# Side-chain replacements in an antibody Fv designed against translation initiation factor IF-1

The starting design is an antibody Fv, comprising VH and VL domains, modelled against translation initiation factor IF-1. All structures and effects on binding described here are computed, and none has been tested experimentally.

Target: MKGNRKRKRKDITRENTRQESLESTKDSAIRVPGIALESLPGNLFTVELTENGHKVVAYLAGKMMKHKIWVLPGDQVTVELSPYDLSRGRIIWRKPEK

Starting design: VH: QVQLQESGPGLVAPSQSLSITCTVSGFSLTSYGVNWVRQPPGKGLEWLGMIAYNGGTGYNSALKSRLSISKDNSKSQVFLKMNSLHTDDTARYYCARGRFFNFAYWGQGTTVTVSS VL: DIVLTQSPASLSASVGETVTITCRASGNIDNELAWYQQKQGKSPQLLVYYASRLEDGVPSRFSGSGSGTQYSLKINSLQPDDFGSYYCQHDDEYTTFGGGTKLEIK

Folding the sequences together gives this model.
């Protein structure tokens, strides 16, 4: 979810001065860094969140599969956490390999 | 066992306000968000809004000016408030718990009739 | 905002037949689509999420497919217990449901 990014102290750029966000958007959209730990049945992944060490179960977001982006154990990823289920999310980005 | 139970007024007059309580058990509101969905008699499902585990909210844009969703984590209760009721607000109102980004657990729903 | 259009609005079929219900999105939703079954007088039940993943406990005769803007729910070998209404759902900034498809047994 592209939440309402209005008047936060950490964001002083053009985004703060030009809010296109919806007044009633799901401002609970949380995108956090993690490390893919293992692949699970059904094309799911266990991901350890970098900031707190918690483990979540996530599937690859459609955009990643559309662009043929694979995730393997050890990959650095960004997870969009479900606002409805703290232990679940979807992988929306993988750090490119060199 | 995950359970959700809606409790509402049944009958409400037009122009008044609606309050419905969703009481949950088997999970914590600090770990799971709750969605509100209604269904007018003989019609389809309409999403109303949600409250996330961290308290963030989102609303159906067509109804946002009349809706408010809040919760009390310690009482395991989620509250739906809707102002300025119309007869078109007659519906069965559900609360639902998410799993991933979809609604895996639903309450039985409570019927609200808006009539003078 | 994404609008979901389901077709047909209602459908009659015999036990043992295979039926397909469709859901068209007004824009690309990248497989972020779910299907629900609602039996008469009951709450909705999640059948399929992420376009094609079956929820635990759902019979394998149900299957979801599609990509982009076009999605389908297929029910093989229709059983008497399958009649009711079916809804597609997309979750993004907003959650939206399709208008529903009522499946009646002949």
């Amino acid at each position: 979810m592209k939440g309402n990014r209005k008047r936060k102290r950490k964001d002083i750029t053009r985004e703060n001065t030009r809010q296109e966000s919806l007044e009633s958007t799901k401002d609970s959209a949380i995108r956090v860094p993690g490390i893919a730990l293992e692949s699970l049945p059904g094309n799911l992944f266990t991901v350890e969140l970098t900031e707190n060490g918690h483990k979540v179960v996530a599937y690859l977001a459609g955009k990643m599969m559309k662009h043929k982006i694979w995730v393997l154990p050890g990959d650095q990823v960004t997870v969009e956490l479900s606002p409805y289920d703290l232990s679940r999310g979807r992988i929306i980005w993988r750090k490119p390999e060199k | 066992q995950v359970q959700l139970q809606e409790s509402g007024p049944g009958l409400v007059a037009p122009s008044q306000s609606l309050s419905i309580t969703c009481t949950v058990s088997g999970f914590s509101l600090t770990s799971y968000g709750v969605n509100w969905v209604r269904q007018p008699p003989g019609k389809g499902l309409e999403w109303l809004g949600m409250i996330a585990y961290n308290g963030g909210t989102g609303y159906n844009s067509a109804l946002k000016s009349r809706l408010s969703i809040s919760k009390d984590n310690s009482k395991s209760q989620v509250f739906l408030k809707m102002n300025s009721l119309h007869t078109d607000d007659t519906a069965r109102y559900y609360c639902a718990r998410g799993r991933f980004f979809n609604f895996a657990y639903w309450g039985q729903g409570t019927t609200v009739t808006v009539s003078s | 905002d994404i609008v979901l259009t389901q077709s047909p609005a209602s459908l009659s079929a015999s036990v043992g037949e295979t039926v397909t219900i469709t859901c068209r999105a007004s824009g690309n939703i990248d497989n972020e689509l779910a299907w629900y079954q609602q039996k008469q007088g009951k709450s909705p039940q999640l059948l399929v999420y992420y376009a094609s993943r079956l929820e635990d406990g759902v019979p394998s005769r149900f299957s979801g497919s599609g990509s982009g803007t076009q999605y389908s729910l297929k029910i093989n070998s229709l059983q008497p217990d399958d009649f009711g209404s079916y809804y597609c759902q997309h979750d993004d900034e907003y959650t939206t449901f399709g208008g529903g498809t009522k499946l009646e047994i002949k």

Numbering is sequential along each chain. Binder residues carry the prefix VH or VL, and unprefixed residues belong to the target.

The VH domain gathers around the target loop from S82 to L86, forming backbone hydrogen bonds through VH S31, VH G33 and VH Y53. CDR-H3 lays phenylalanines against the strands carrying Y59 and R88 to R90, while VL reaches K26, N43, Y59, G62 and R90. Each mutant is made from, and compared with, the best design so far, termed the incumbent.

## 1. VH N54P

VH N54, in CDR-H2, only grazes S28 and I30. The proline mutant is predicted to bind about as strongly as the incumbent, which is retained. Proline still brushes I30, and VH S31 gains packing on L86. This peripheral position appears to need no amide side chain.

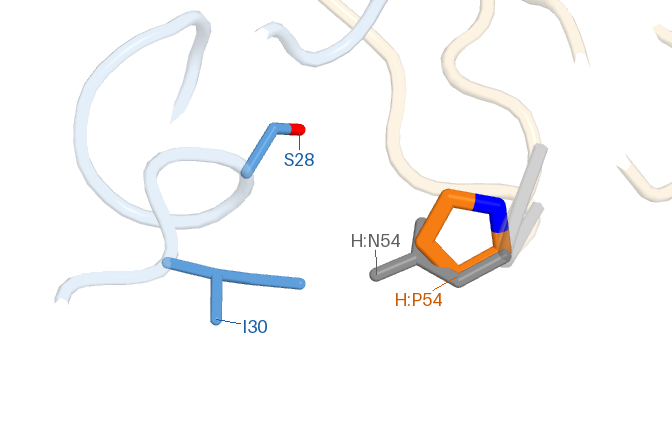
VH N54P near S28 and I30, with the old side chain in gray, the new one in orange and target residues in blue. Here and below, any dashes link polar atoms that lie close in one sampled model; the text goes by what most predictions agree on, which may be fewer bonds.

## 2. VL E32M

VL E32, in CDR-L1, packs against Y59 and R90, hydrogen-bonding to the former and forming a salt bridge with the latter. Relative to the incumbent, VL E32M probably binds worse in the model and is discarded. No reliable pose emerges, but methionine lacks the carboxylate, so losing these polar interactions is a likely cause.

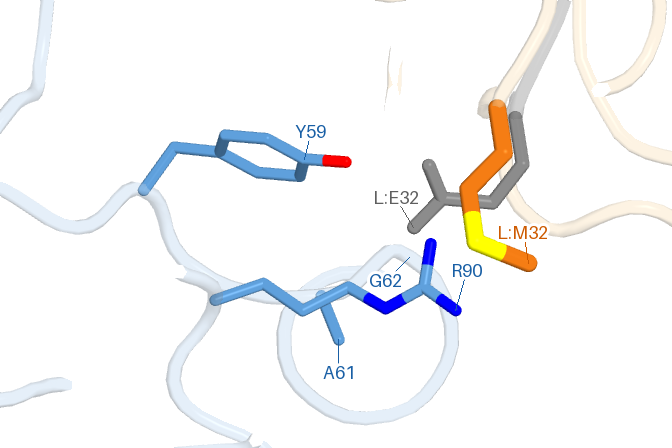
VL E32M laid onto the earlier pose, with Y59, A61, G62 and R90.

## 3. VH F101W

VH F101, in CDR-H3, rests against Y59, L81, S82, P83, G89 and R90. For VH F101W, predicted binding is higher, and this mutant becomes the incumbent. Tryptophan keeps those contacts and also reaches E80. Its larger ring system presumably covers this broad surface more completely.

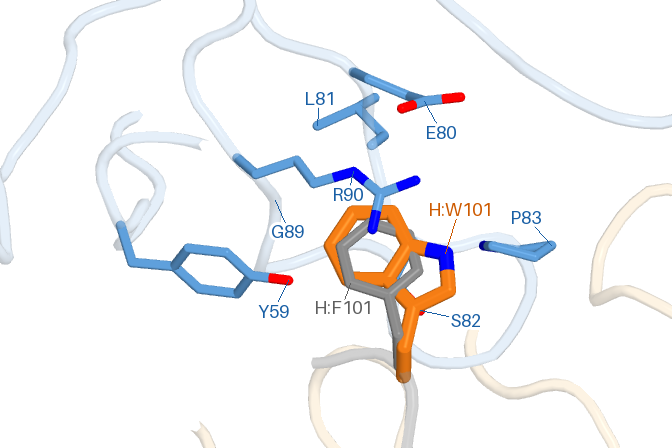
VH F101W among Y59, E80, L81, S82, P83, G89 and R90.

## 4. VH M50Y+F100Q

VH M50, in CDR-H2, packs on K26, P83 and Y84. VH F100, in CDR-H3, lies against V57, Y59, R88 and G89, and its backbone hydrogen-bonds to S82 and D85. With both replaced, the modelled association deteriorates sharply, and the incumbent stands. The mutant cannot be placed with confidence. Tyrosine may crowd the target loop and glutamine may cover the strands poorly, but their effects cannot be separated.

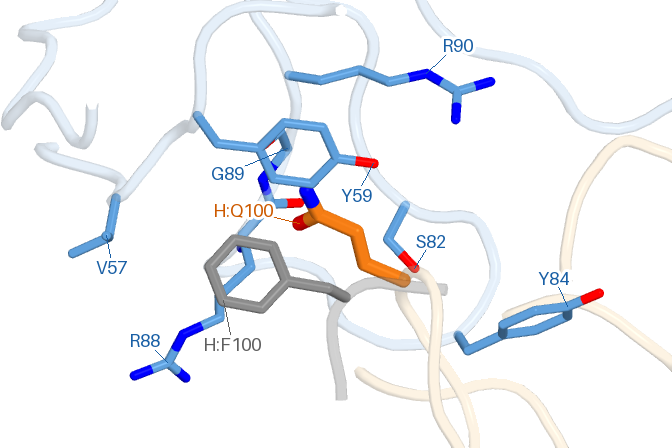
VH F100Q laid onto the earlier pose, with V57, Y59, S82, Y84, R88, G89 and R90.

## 5. VH R99Y

VH R99, in CDR-H3, packs against R88, bringing like charges together. Predicted binding by the tyrosine mutant trails far behind that of the incumbent, and it is dropped. No dependable pose is found, and the contacts do not explain the loss. Removing an apparent repulsion is evidently no guarantee of improvement, perhaps because the arginine helps to shape its own loop.

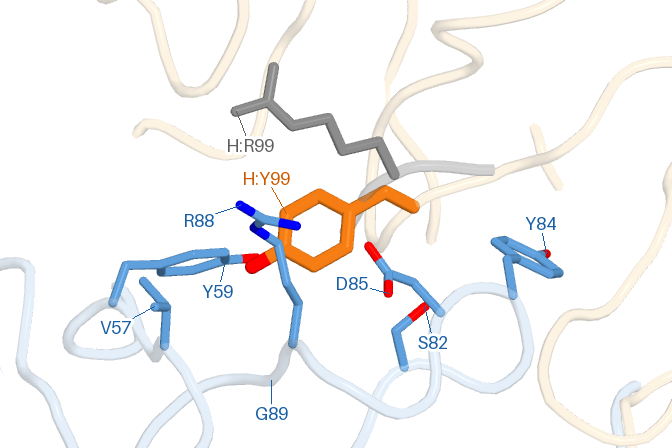
VH R99Y laid onto the earlier pose, with V57, Y59, S82, Y84, D85, R88 and G89.

## 6. VL Y50R

VL Y50, in CDR-L2, packs on Y59 and M65 and hydrogen-bonds to the backbone of L60. The arginine mutant is predicted to bind more strongly and becomes the incumbent. Arginine keeps the Y59 contact and hydrogen-bonds to the backbone of G42 instead. VL E32 gains a hydrogen bond to the G62 backbone, and the charges of VH R99 and R88 are no longer close. The benefit may lie in these adjustments as much as in the reach of arginine.

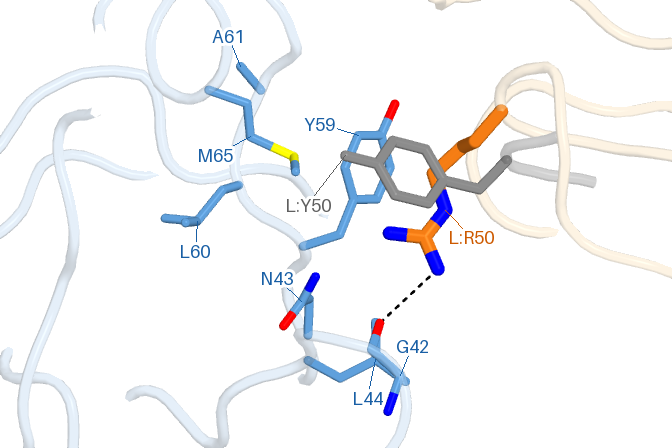
VL Y50R with G42, N43, L44, Y59, L60, A61 and M65.

## 7. VL T95F

VL T95, in CDR-L3, makes only glancing contact with Y84. Relative to the incumbent, VL T95F is expected to bind far worse and is rejected. The phenylalanine packs on Y84, as VH W101 now does, and VL E93 meets K26. However, VL D91 loses both its hydrogen bond to Y84 and its packing there. The added bulk seems to disrupt a polar partnership worth more than the new contacts.

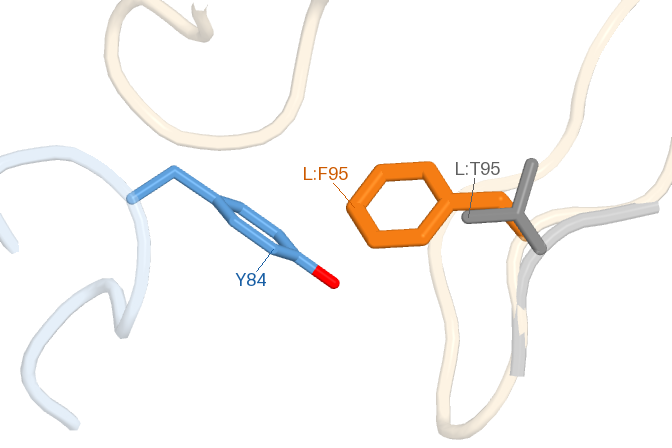
VL T95F beside Y84, with the old binder laid onto the new pose.

## 8. VH Y53G+F100Y

VH Y53, in CDR-H2, covers S82, P83, D85 and L86 and hydrogen-bonds to the backbone of that loop, while VH F100 lies on the adjoining strands. For this pair, computed binding is much lower, leaving the incumbent in place. Glycine merely grazes P83. VH Y100 gains a hydrogen bond to R88 but loses the V57 contact and the backbone bond to D85. Uncovering the target loop is a plausible cause, although neither replacement is tested alone.

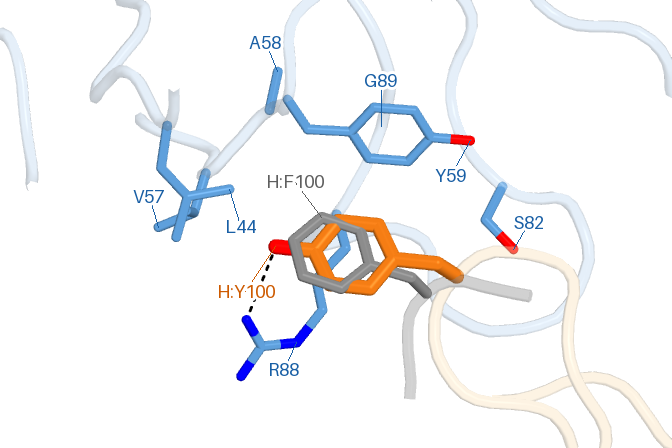
VH F100Y with L44, V57, A58, Y59, S82, R88 and G89.

## 9. VH M50L+F100N

In the incumbent, VH M50 touches P83 and Y84, and the VH F100 ring spans V57, Y59, R88 and G89. With leucine and asparagine in their places, the predicted association weakens greatly, and neither is kept. VH L50 contacts K26 and Y84 but leaves P83, to which VH Y53 also loses its backbone bond. VH N100 preserves its backbone hydrogen bonds yet packs only on R88. Reduced coverage of both P83 and the strands may contribute.

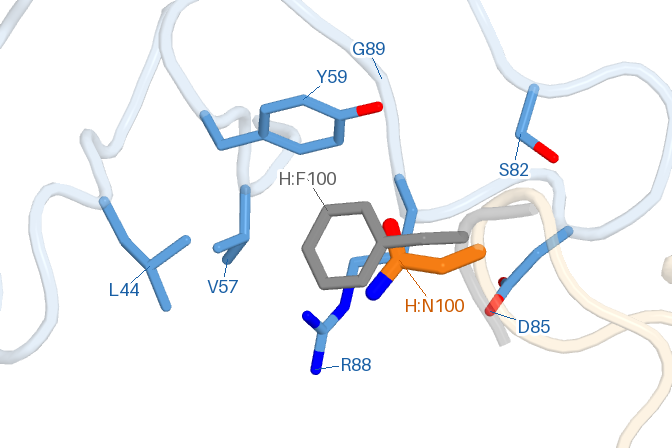
VH F100N with L44, V57, Y59, S82, D85, R88 and G89.

## 10. VH F100M + VL E32P

Both original residues contact Y59, and VL E32 also bonds to the G62 backbone and pairs with R90. Modelled binding by the double mutant falls well short of the incumbent's, and it is set aside. VH M100 packs on Y59 and R88 but no longer reaches V57 or G89, and its backbone hydrogen bonds disappear. VL P32 scarcely meets Y59 and R90. The result agrees with a need for carboxylate at VL 32, though the VH replacement may share responsibility.

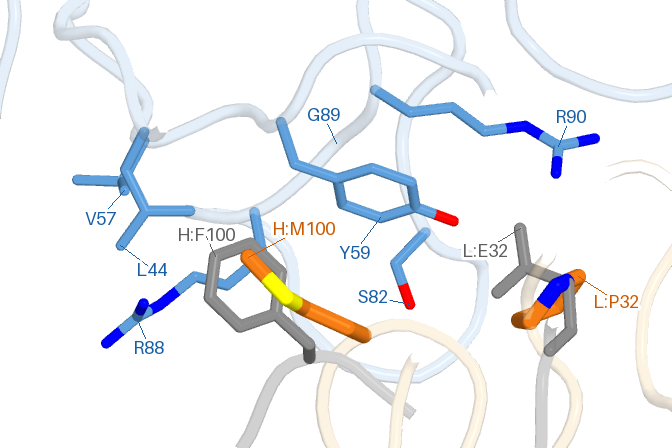
VH F100M + VL E32P with L44, V57, Y59, S82, R88, G89 and R90.

## 11. VH S31I+G33M

VH S31 and VH G33, in CDR-H1, form backbone hydrogen bonds with L86 and Y84, respectively. The mutant is predicted to bind much less strongly, so the incumbent remains. The pose shifts: VH I31 keeps its backbone bond and packs on H54, L86 and S87, whereas VH M33 packs on Y84 and D85 without the original bond. VH Y32, VH N35 and VH M50 each lose packing on the target loop. Larger side chains probably obstruct the close approach of the backbones.

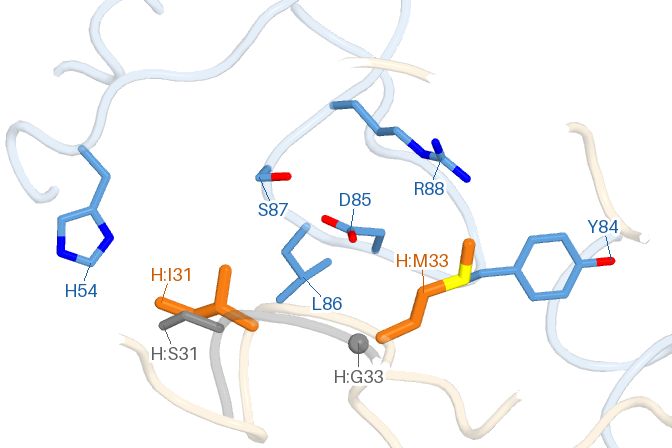
VH S31I+G33M with H54, Y84, D85, L86, S87 and R88, the old binder being laid onto the new pose.

## 12. VL E93Y

VL E93, in CDR-L3, packs against the similarly charged D27. Relative to the incumbent, the tyrosine mutant probably binds worse, as modelled, and is not adopted. Tyrosine contacts T25, A29, E80 and P83, hydrogen-bonds to E80 and bonds through its backbone to Y84. Meanwhile, VL D91 releases Y84 and VL E32 loses its bond to G62. The new interactions apparently fail to repay those they displace.

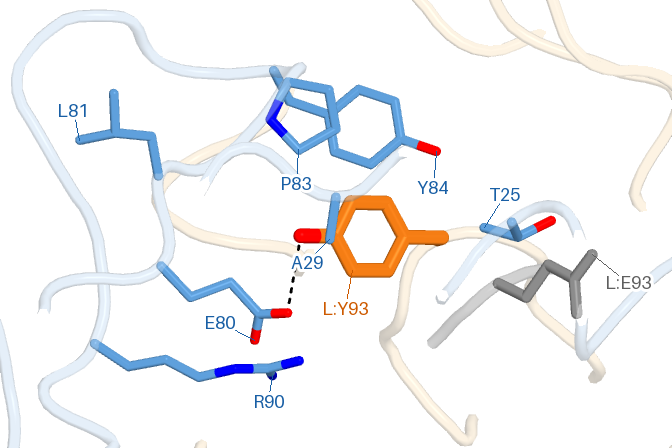
VL E93Y with T25, A29, E80, L81, P83, Y84 and R90, the old binder being laid onto the new pose.

## 13. VL D92F

VL D92, in CDR-L3, forms a salt bridge with R90 in the incumbent. For VL D92F, predicted binding is lower, and aspartate is retained. Phenylalanine finds no persistent partner, while VL D91 takes up a salt bridge with R90 and abandons Y84. VL D92 may therefore serve partly to leave its neighbour free for Y84.

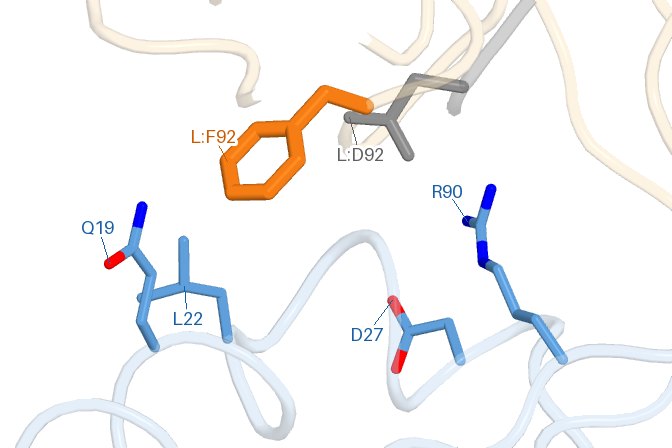
VL D92F with Q19, L22, D27 and R90.

## 14. VH N35M+N54M

VH N35, in CDR-H1, packs on Y84, and VH N54 brushes I30. With methionine at both positions, the modelled association seems to improve, and this mutant becomes the incumbent. VH M35 makes no stable target contact, and VH M54 still only skims I30. The gains appear elsewhere, as VH W101 and VH F103 pack on Y84 and VH S31 on L86. An indirect settling of the binder around the target loop is plausible, but neither replacement can be credited alone.

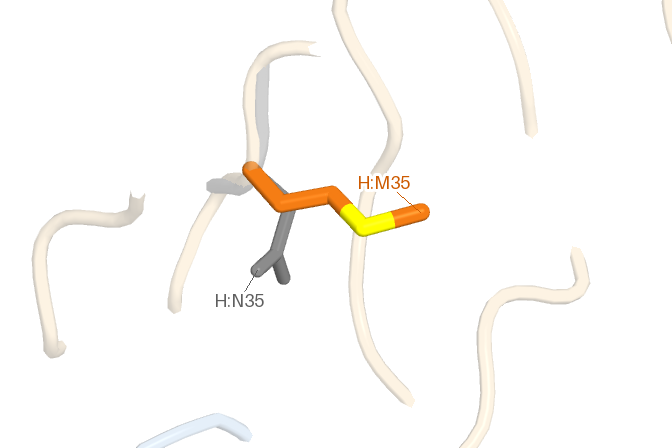
VH N35M, with the old binder laid onto the new pose and no target residue close enough to be drawn.

## 15. VH M54N + VL R53N

VH M54 lies lightly against I30, and VL R53, in CDR-L2, packs on G42 and N43. Predicted binding by this mutant resembles that of the incumbent, which is kept. VH N54 still grazes I30, VL N53 has no lasting contact, and VH S31 loses its packing on L86. Both positions seem tolerant, which suggests, without isolating it, that VH N35M supplied the preceding gain.

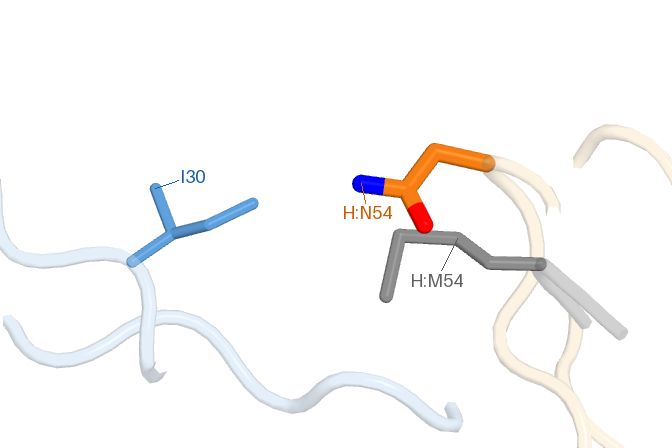
VH M54N beside I30.

## What the predictions favor

The best design carries VH N35M+N54M+F101W and VL Y50R. It is predicted to bind far better than the starting design, through a confidently modelled interface.

Final design: VH: QVQLQESGPGLVAPSQSLSITCTVSGFSLTSYGVMWVRQPPGKGLEWLGMIAYMGGTGYNSALKSRLSISKDNSKSQVFLKMNSLHTDDTARYYCARGRFWNFAYWGQGTTVTVSS VL: DIVLTQSPASLSASVGETVTITCRASGNIDNELAWYQQKQGKSPQLLVYRASRLEDGVPSRFSGSGSGTQYSLKINSLQPDDFGSYYCQHDDEYTTFGGGTKLEIK

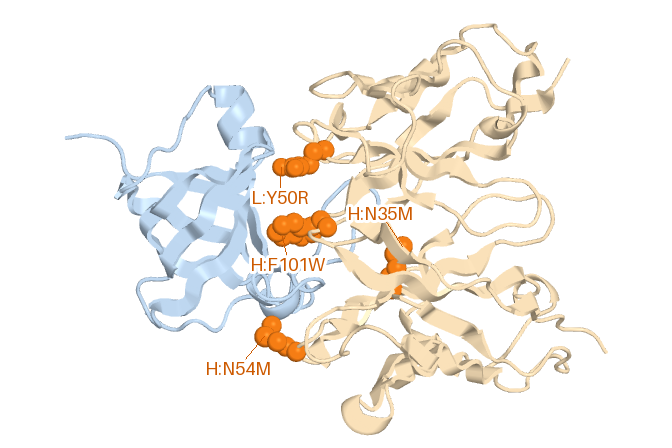
The final complex, with the target in pale blue, the binder in pale orange and side chains that differ from the start as orange spheres.

The predictions favor a binder that closely encloses the loop from S82 to L86 and covers the neighbouring strands with aromatic rings. Tryptophan at VH 101 is the best-supported choice. Small residues at VH 31 and VH 33, methionine at VH 50, tyrosine at VH 53 and phenylalanine at VH 100 also appear worth preserving, although their unfavorable replacements all come in pairs. Methionine at VH 35 may help indirectly.

On the VL side, the models favor glutamate at VL 32 for Y59 and R90, arginine at VL 50, and aspartates at VL 91 and VL 92, with the former free to hydrogen-bond to Y84. VH 54 and VL 53 appear more permissive.

The changes to avoid are added bulk against the target loop's backbone and aromatic replacements at VL 92, VL 93 or VL 95, each of which costs VL D91 its hold on Y84. Nor should VH R99 or VL E93 be exchanged merely for lying near a like charge, since tyrosine at either position weakens predicted binding.